A methionine on a loop of the target, a gamma-glutamylcyclotransferase family protein from Bacillaceae, is the landmark of this binding site. Side chains of the starting binder, a 117-residue nanobody (VHH), gather around it. Every structure described here is a computed model of the complex, and every outcome is a prediction from such models, not a measurement.

Target sequence: MDKVHRKFFIAYGSLMNVDKMVQVCPESYVFGWGSIQDFELEGRALENLKSSAGCNVPVVLYSITAEDEIELASFFDLEVYRKVELNVILTDVNDMVAPYSADYYREGIKGLVYIMKHGKMVNRSPRLLVILLNFLL

Starting nanobody: QVQLQESGGGLVEAGGSLRLSCLGSGLTSKFNQVGWFRQAPGKEREFVASILSGSGSANYADSVKGRFTISRDNAKNTVYLQMSSLKPEDTAVYYCAGLIIGRQKVWGQGTQVTVSS

Predicted structure:
Amino acid sequence: MDKVHRKFFIAYGSLMNVDKMVQVCPESYVFGWGSIQDFELEGRALENLKSSAGCNVPVVLYSITAEDEIELASFFDLEVYRKVELNVILTDVNDMVAPYSADYYREGIKGLVYIMKHGKMVNRSPRLLVILLNFLL
Amino acid sequence: QVQLQESGGGLVEAGGSLRLSCLGSGLTSKFNQVGWFRQAPGKEREFVASILSGSGSANYADSVKGRFTISRDNAKNTVYLQMSSLKPEDTAVYYCAGLIIGRQKVWGQGTQVTVSS
């Protein structure tokens, strides 16, 4: 059995674009699609998540390697972002890589996500709306 | 409009080999992942193999590991499935599929593979 360790990564912004994600993380693949509960998108030049009761953010859940995680740390600039773990409620799973499980739909799945450090200023912008609309379309 | 077209199916004796091709048209360079599925009469469609567009890393169903090899030629917009040591239970219609932006999975029309004993 291959012992390569993989983690889940949650993309809510520009890395929802699979072409961009593959350029940053060559071993990454889509595990599934879903949402994060009680957050909303925010940002202007930089993308972020803000706690917001009752709101949901559509996301892509990726499977990544340790090498991919290193590349993400460079992409996100850890002077601005912090890495945290959030729960994703999946609406669909990629049948090319994962067996279906009711647990993925009912309890969700934990993944790594980058959110701006406390105290950074973020403005809502039309760009974030366009990213979200492109995902839904 | 993105489309996929399979070719290379046919009749082959058990123990033989075939190579399937999946030709893409349109914006096929945007696929994150391309793969093969198969469906035998009266059975559900099952995963066979897939390949990542970025790294070229492959994934295989247990039933075909060591016998089938998936590969790609990006210049020709083509993904291949080299099938070796074929068995009668490999008889099925083989479908190519690709994942693109927005969760859309694009399917080919299918190509018949028949393995005679």

Numbering is sequential along each chain, not by an antibody scheme. The methionine is target Met96, initially surrounded by binder Gln33, Phe37, Phe47 and Ser50. Beside it, target Asp95 forms a salt bridge with binder Lys105. The binder's CDR2 lies along target Pro26, Glu27 and Tyr29, while CDR3 meets target Trp33. Each round starts from the best design so far and is compared with it.

Round 1 combines Gly35Ser in CDR1 with Arg103Tyr in CDR3. The prediction, in summary: a setback. Binder Gly35 only grazes target Met96, and Arg103 rests against target Trp33. The variant cannot be placed reliably on the target, so there are no new contacts to show which substitution is responsible. Neither is kept.

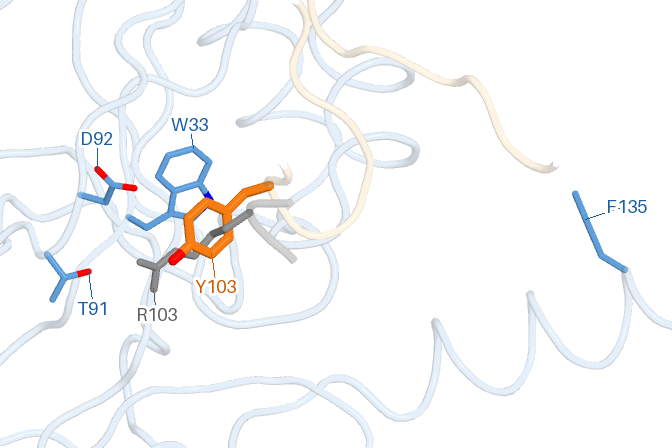
Arg103Tyr with target Trp33, Thr91, Asp92 and Phe135; close-ups show the old side chain in gray, the new one in orange and target residues in blue. Each close-up shows one of several predicted models, with close polar atoms joined by dashes; the text counts only contacts that most of the models share.

Round 2 pairs Gly54Arg in CDR2 with Arg103Leu. This variant's predicted affinity rises above that of the starting design. Where the old arginine meets only target Trp33, Leu103 also reaches Val30, Gly32, Asp92, Val93 and Asn94. A compact, branched hydrocarbon plausibly fits this strand surface better than a long, charged side chain. Arg54 merely brushes target Pro26, while binder Leu52 loses its contact with target Glu27 and Ser55 its hydrogen bond to the Pro26 backbone. The contacts point toward the leucine, although the pair does not isolate it. Both substitutions carry forward.

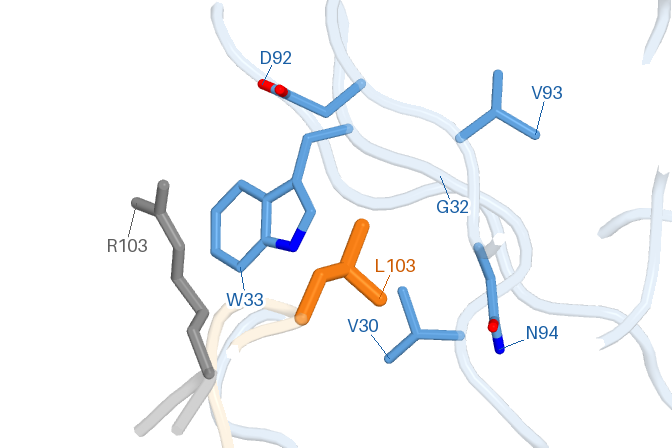
Arg103Leu with target Val30, Gly32, Trp33, Asp92, Val93 and Asn94, the old binder superimposed on the new pose.

In round 3, Asn59Tyr and Lys105Glu, applied together, are predicted to be highly detrimental to binding. Beforehand, binder Asn59 hydrogen-bonds to the backbone of target Met96 and Val97, and Lys105 lies against Met96 while pairing with Asp95. The variant has no dependable binding geometry. Glutamate would put a negative charge next to that aspartate, a likely source of trouble, though the tyrosine may contribute too. Both are dropped.

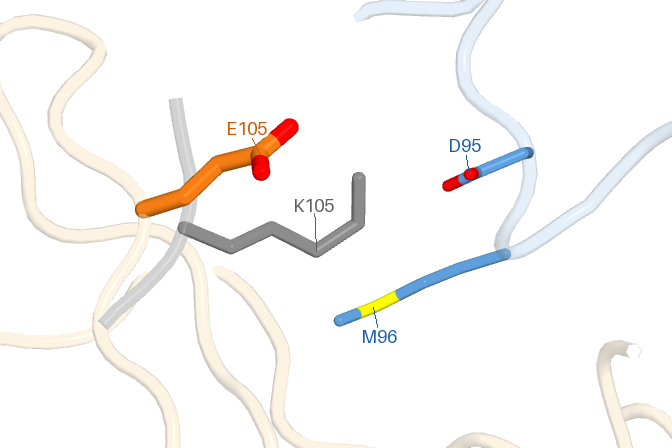
Lys105Glu with target Asp95 and Met96, the variant superimposed on the earlier design's pose.

Round 4 introduces Asn32Lys and Lys105Arg. The predicted result: a large setback. Binder Asn32 sits at the edge of target Val22, and the model finds no convincing placement for the variant. A lysine there might bring a charge too close to nonpolar side chains. Arginine at 105 keeps the positive charge that faces target Asp95 but changes its shape and reach. Either could matter, and neither stays.

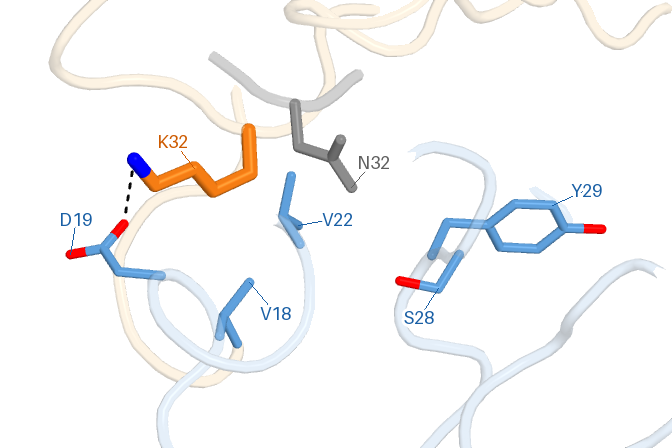
Asn32Lys with target Val18, Asp19, Val22, Ser28 and Tyr29.

Round 5 brings Ser50Lys and Gly102Lys, and the variant's modelled affinity sinks far below that of the best design so far. Binder Ser50 touches target Met96 and hydrogen-bonds to its backbone, while Gly102 skims target Trp33. How the variant sits is uncertain. One reading is that these small residues occupy spaces too tight for a long, charged lysine. The pair is discarded.

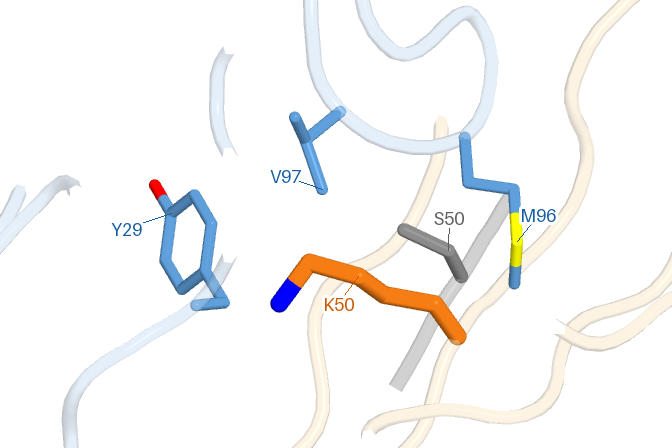
Ser50Lys with target Tyr29, Met96 and Val97.

Applied alone in round 6, Asn32Tyr is predicted to benefit binding. The asparagine makes only glancing contact with target Val22, whereas the tyrosine settles against target Val18 and Val30. Its ring probably covers nonpolar surface that the short amide cannot reach and that a lysine would suit less well. Binder Lys105 slips off target Met96, but the balance is favorable, and Tyr32 joins Arg54 and Leu103 in the best design so far.

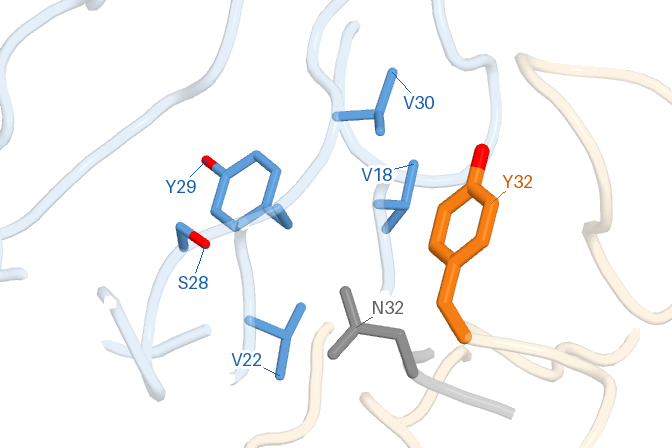
Asn32Tyr with target Val18, Val22, Ser28, Tyr29 and Val30.

Round 7 tests Thr28Ala in CDR1. The computed verdict: a setback. Neither side chain keeps a consistent contact with the target, so the cause is not evident locally. Elsewhere, binder Leu99 loses target Met96, Leu103 trades target Asp92 and Val93 for Val18, and Ile101 picks up target Asp19. An indirect shift in how the loops sit is possible. Thr28 stays.

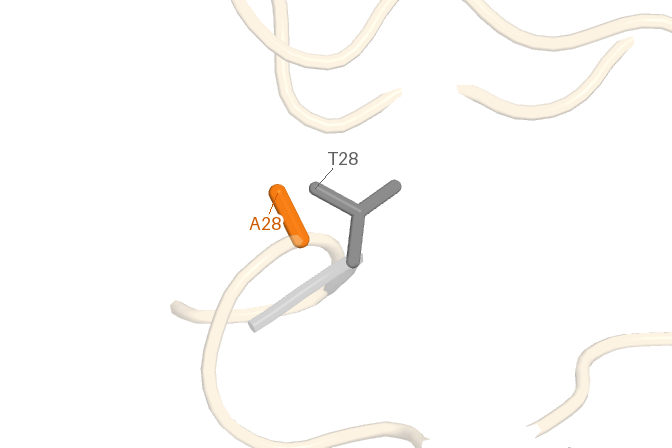
Thr28Ala, with no target residue near enough to draw.

Round 8 makes two CDR2 substitutions, Arg54Gln and Asn59Asp. The variant's affinity is expected to fall far below that of the best design so far. Gln54 rests on target Val22 just as the arginine does. Asp59, however, gives up the hydrogen bond to the target Met96 backbone and only grazes target Met1, and binder Leu103 loses target Asp92, Val93 and Asn94. Aspartate lacks asparagine's side-chain hydrogen-bond donor, and both changes make the binder more negative against a site with several acidic residues. Either effect could contribute, and the pair is set aside.

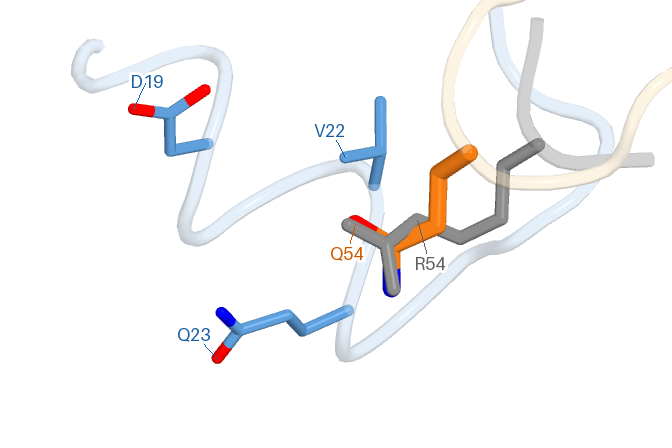
Arg54Gln with target Asp19, Val22 and Gln23.

In round 9, applying Gly35Ile and Leu52Tyr is predicted to harm binding severely. Binder Gly35 lies just within reach of target Met96, and Leu52 leans on target Tyr29. Both replacements add bulk and may crowd the interface, but without a trustworthy model of the new complex this remains a guess. The glycine and leucine are retained.

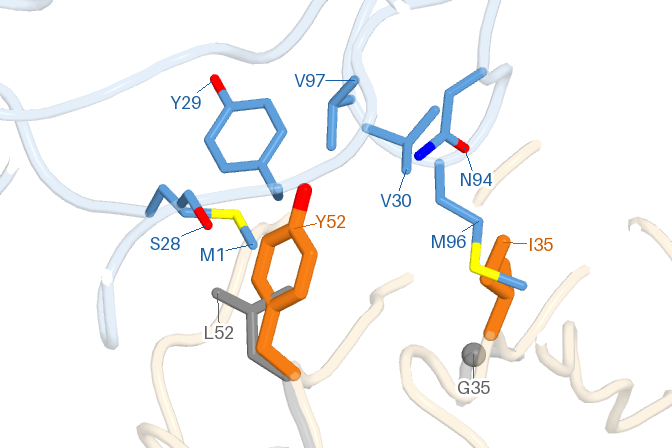
Leu52Tyr and Gly35Ile with target residues including Tyr29, Asn94 and Met96, the variant superimposed on the earlier design's pose.

Round 10 tries Arg54Phe. The prediction, in short: a neutral change. The ring keeps the contact with target Val22 and adds Pro26, and binder Tyr32 gains a hydrogen bond to the target Val30 backbone. CDR3 shows the same exchange of contacts as in round 7, which may offset those gains. A positive charge at 54 therefore seems dispensable, although Arg54 remains in place.

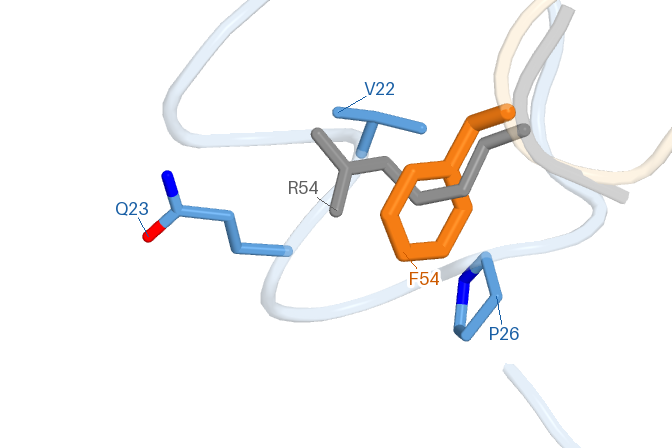
Arg54Phe with target Val22, Gln23 and Pro26.

Round 11 couples Asn59Phe with Ile101Leu, and the variant's computed affinity climbs above that of the best design so far. Binder position 59 exchanges its hydrogen bond to the target Met96 backbone for packing against target Tyr29 and Val97. Burying a phenyl ring against aromatic and aliphatic neighbors could more than repay the lost bond. Neither residue at 101 holds a steady target contact, though an indirect effect cannot be excluded. Both substitutions carry forward.

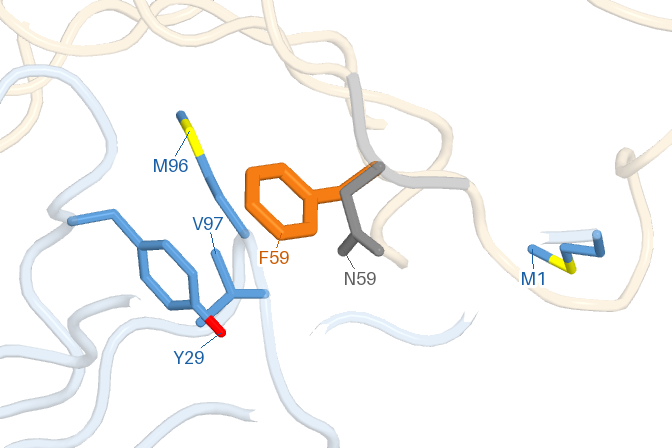
Asn59Phe with target Met1, Tyr29, Met96 and Val97.

In round 12, Ala58Thr together with Phe59Asn is predicted to be strongly detrimental to binding. The restored asparagine recovers its hydrogen bond to the target Met96 backbone, but the packing on target Tyr29 and Val97 disappears. Binder position 58 makes no lasting target contact in either form. This mirrors round 11 and supports a role for the ring, with the caveat that threonine could affect the loop itself. Ala58 and Phe59 stay.

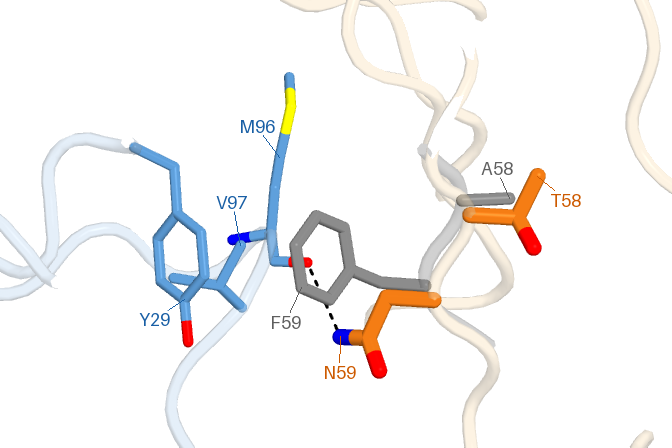
Phe59Asn and Ala58Thr with target Tyr29, Met96 and Val97.

Round 13 joins Ser50Ala to Arg54Gln. The modelled outcome: a large setback. Ala50 still touches target Met96 but has no hydroxyl to bond with its backbone, and Gln54 preserves the contact with target Val22. The missing hydrogen bond is the visible difference. However, Arg54Gln also appears in the unfavorable pair of round 8, so the loss cannot be assigned to alanine alone. Neither is adopted.

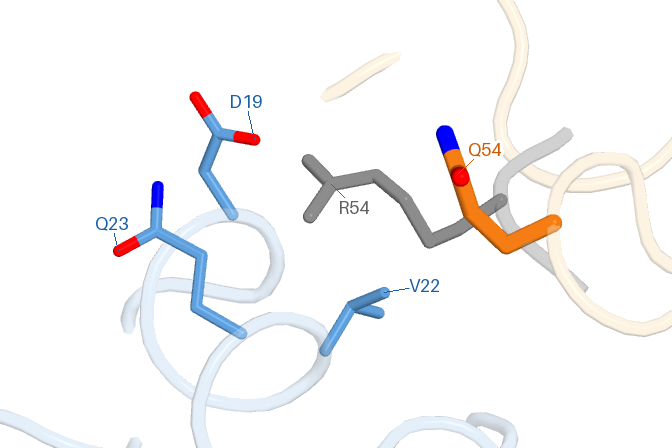
Arg54Gln beside target Asp19, Val22 and Gln23.

Round 14 combines Phe59Asn and Leu103Tyr. The variant's predicted affinity drops far below that of the best design so far. Asn59 again swaps the packing on target Tyr29 and Val97 for a backbone hydrogen bond. Tyr103 keeps only target Trp33, losing Val30, Asp92, Val93 and Asn94. Like the original arginine, it may be too large to nestle where leucine does. Since both patches change at once, their shares are unknown. Phe59 and Leu103 remain.

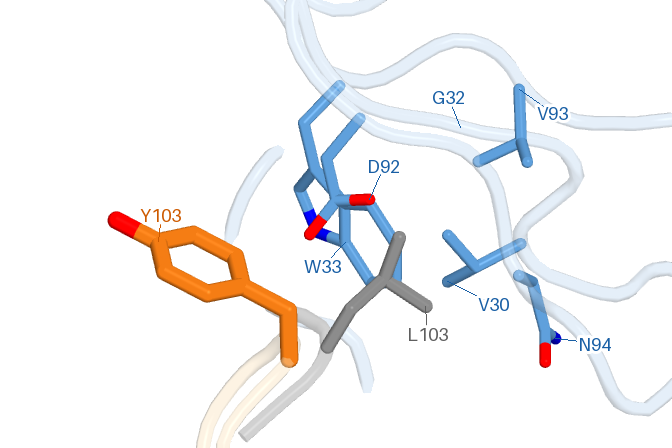
Leu103Tyr with target Val30, Gly32, Trp33, Asp92, Val93 and Asn94.

Applied to the binder in round 15, Lys30Asn is predicted to be neutral for binding. This CDR1 position has no consistent target contact before or after. Elsewhere, binder Tyr32 gains a hydrogen bond to the target Val30 backbone and Arg54 a salt bridge with target Asp19. Against that, binder Ser57 loses its hydrogen bond to target Glu27, and Leu99 and Leu103 let go of target Met96 and Asp92, respectively. These shifts may roughly cancel, and Lys30 is kept.

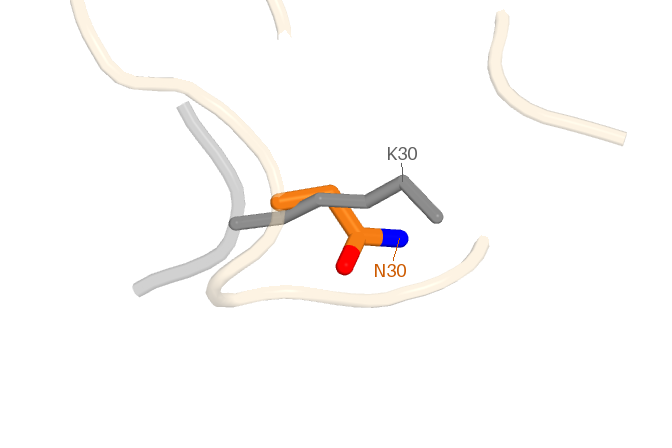
Lys30Asn, with no target residue close enough to show.

Round 16 returns to Thr28Ala, now alongside Phe59 and Leu101. The predicted summary: a neutral change. Once more, neither threonine nor alanine steadily touches the target. The contrast with round 7 suggests that an indirect effect can depend on the rest of the binder, or it may reflect variation between models. The substitution is not taken up.

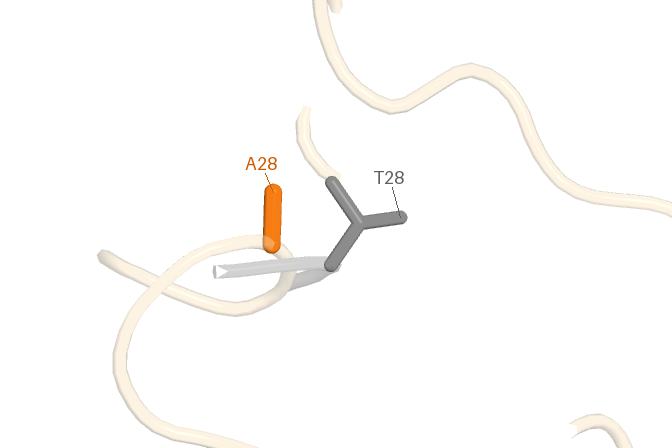
Thr28Ala, with the target too distant for any of its residues to appear.

The best design overall comes from round 11 and carries Asn32Tyr, Gly54Arg, Asn59Phe, Ile101Leu and Arg103Leu. It is predicted to bind far better than the starting nanobody, and its interface is modelled with confidence.

Final nanobody: QVQLQESGGGLVEAGGSLRLSCLGSGLTSKFYQVGWFRQAPGKEREFVASILSRSGSAFYADSVKGRFTISRDNAKNTVYLQMSSLKPEDTAVYYCAGLILGLQKVWGQGTQVTVSS

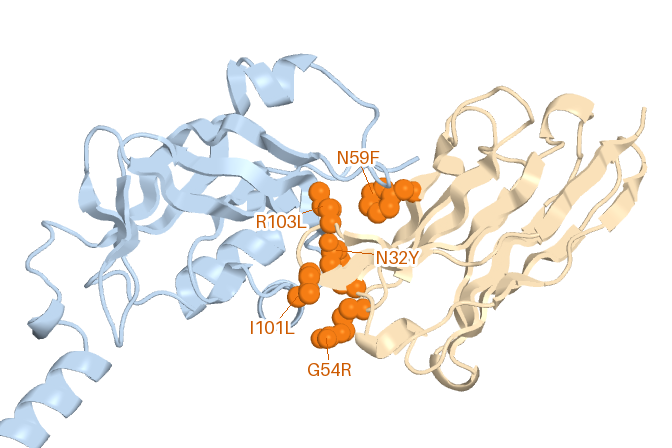
The whole final complex, with the target in pale blue, the binder in pale orange and the side chains that differ from the start as orange spheres.

The predictions favor a binder that encloses target Met96 and covers the nonpolar patches around it. Binder Gln33, Phe37, Phe47, Ser50, Leu99 and Lys105 form the enclosure. Beyond it, the favored side chains are a tyrosine at 32 against target Val18 and Val30, a phenylalanine at 59 against target Tyr29 and Val97, and a compact leucine at 103 beside target Trp33 and Val93. Only the gain from Tyr32 is isolated by a single substitution. The favored designs also keep their polar anchors: a small hydroxyl at 50 for the target Met96 backbone, lysine at 105 for target Asp95, and Gln33, never varied, for target Asn94. Binder position 54 accepts arginine or phenylalanine against target Val22, while the substitutions tried at 28 and 30 offer no predicted gain.

The changes to avoid at the interface all come from paired substitutions, so each is a caution more than a rule. The predictions disfavor added bulk at binder positions 35 and 52, lysine at 32, 50 or 102, removal of the hydroxyl at 50, glutamine at 54, tyrosine at 103, and glutamate or arginine at 105. At 59, they favor the plain phenyl ring over asparagine, aspartate or tyrosine.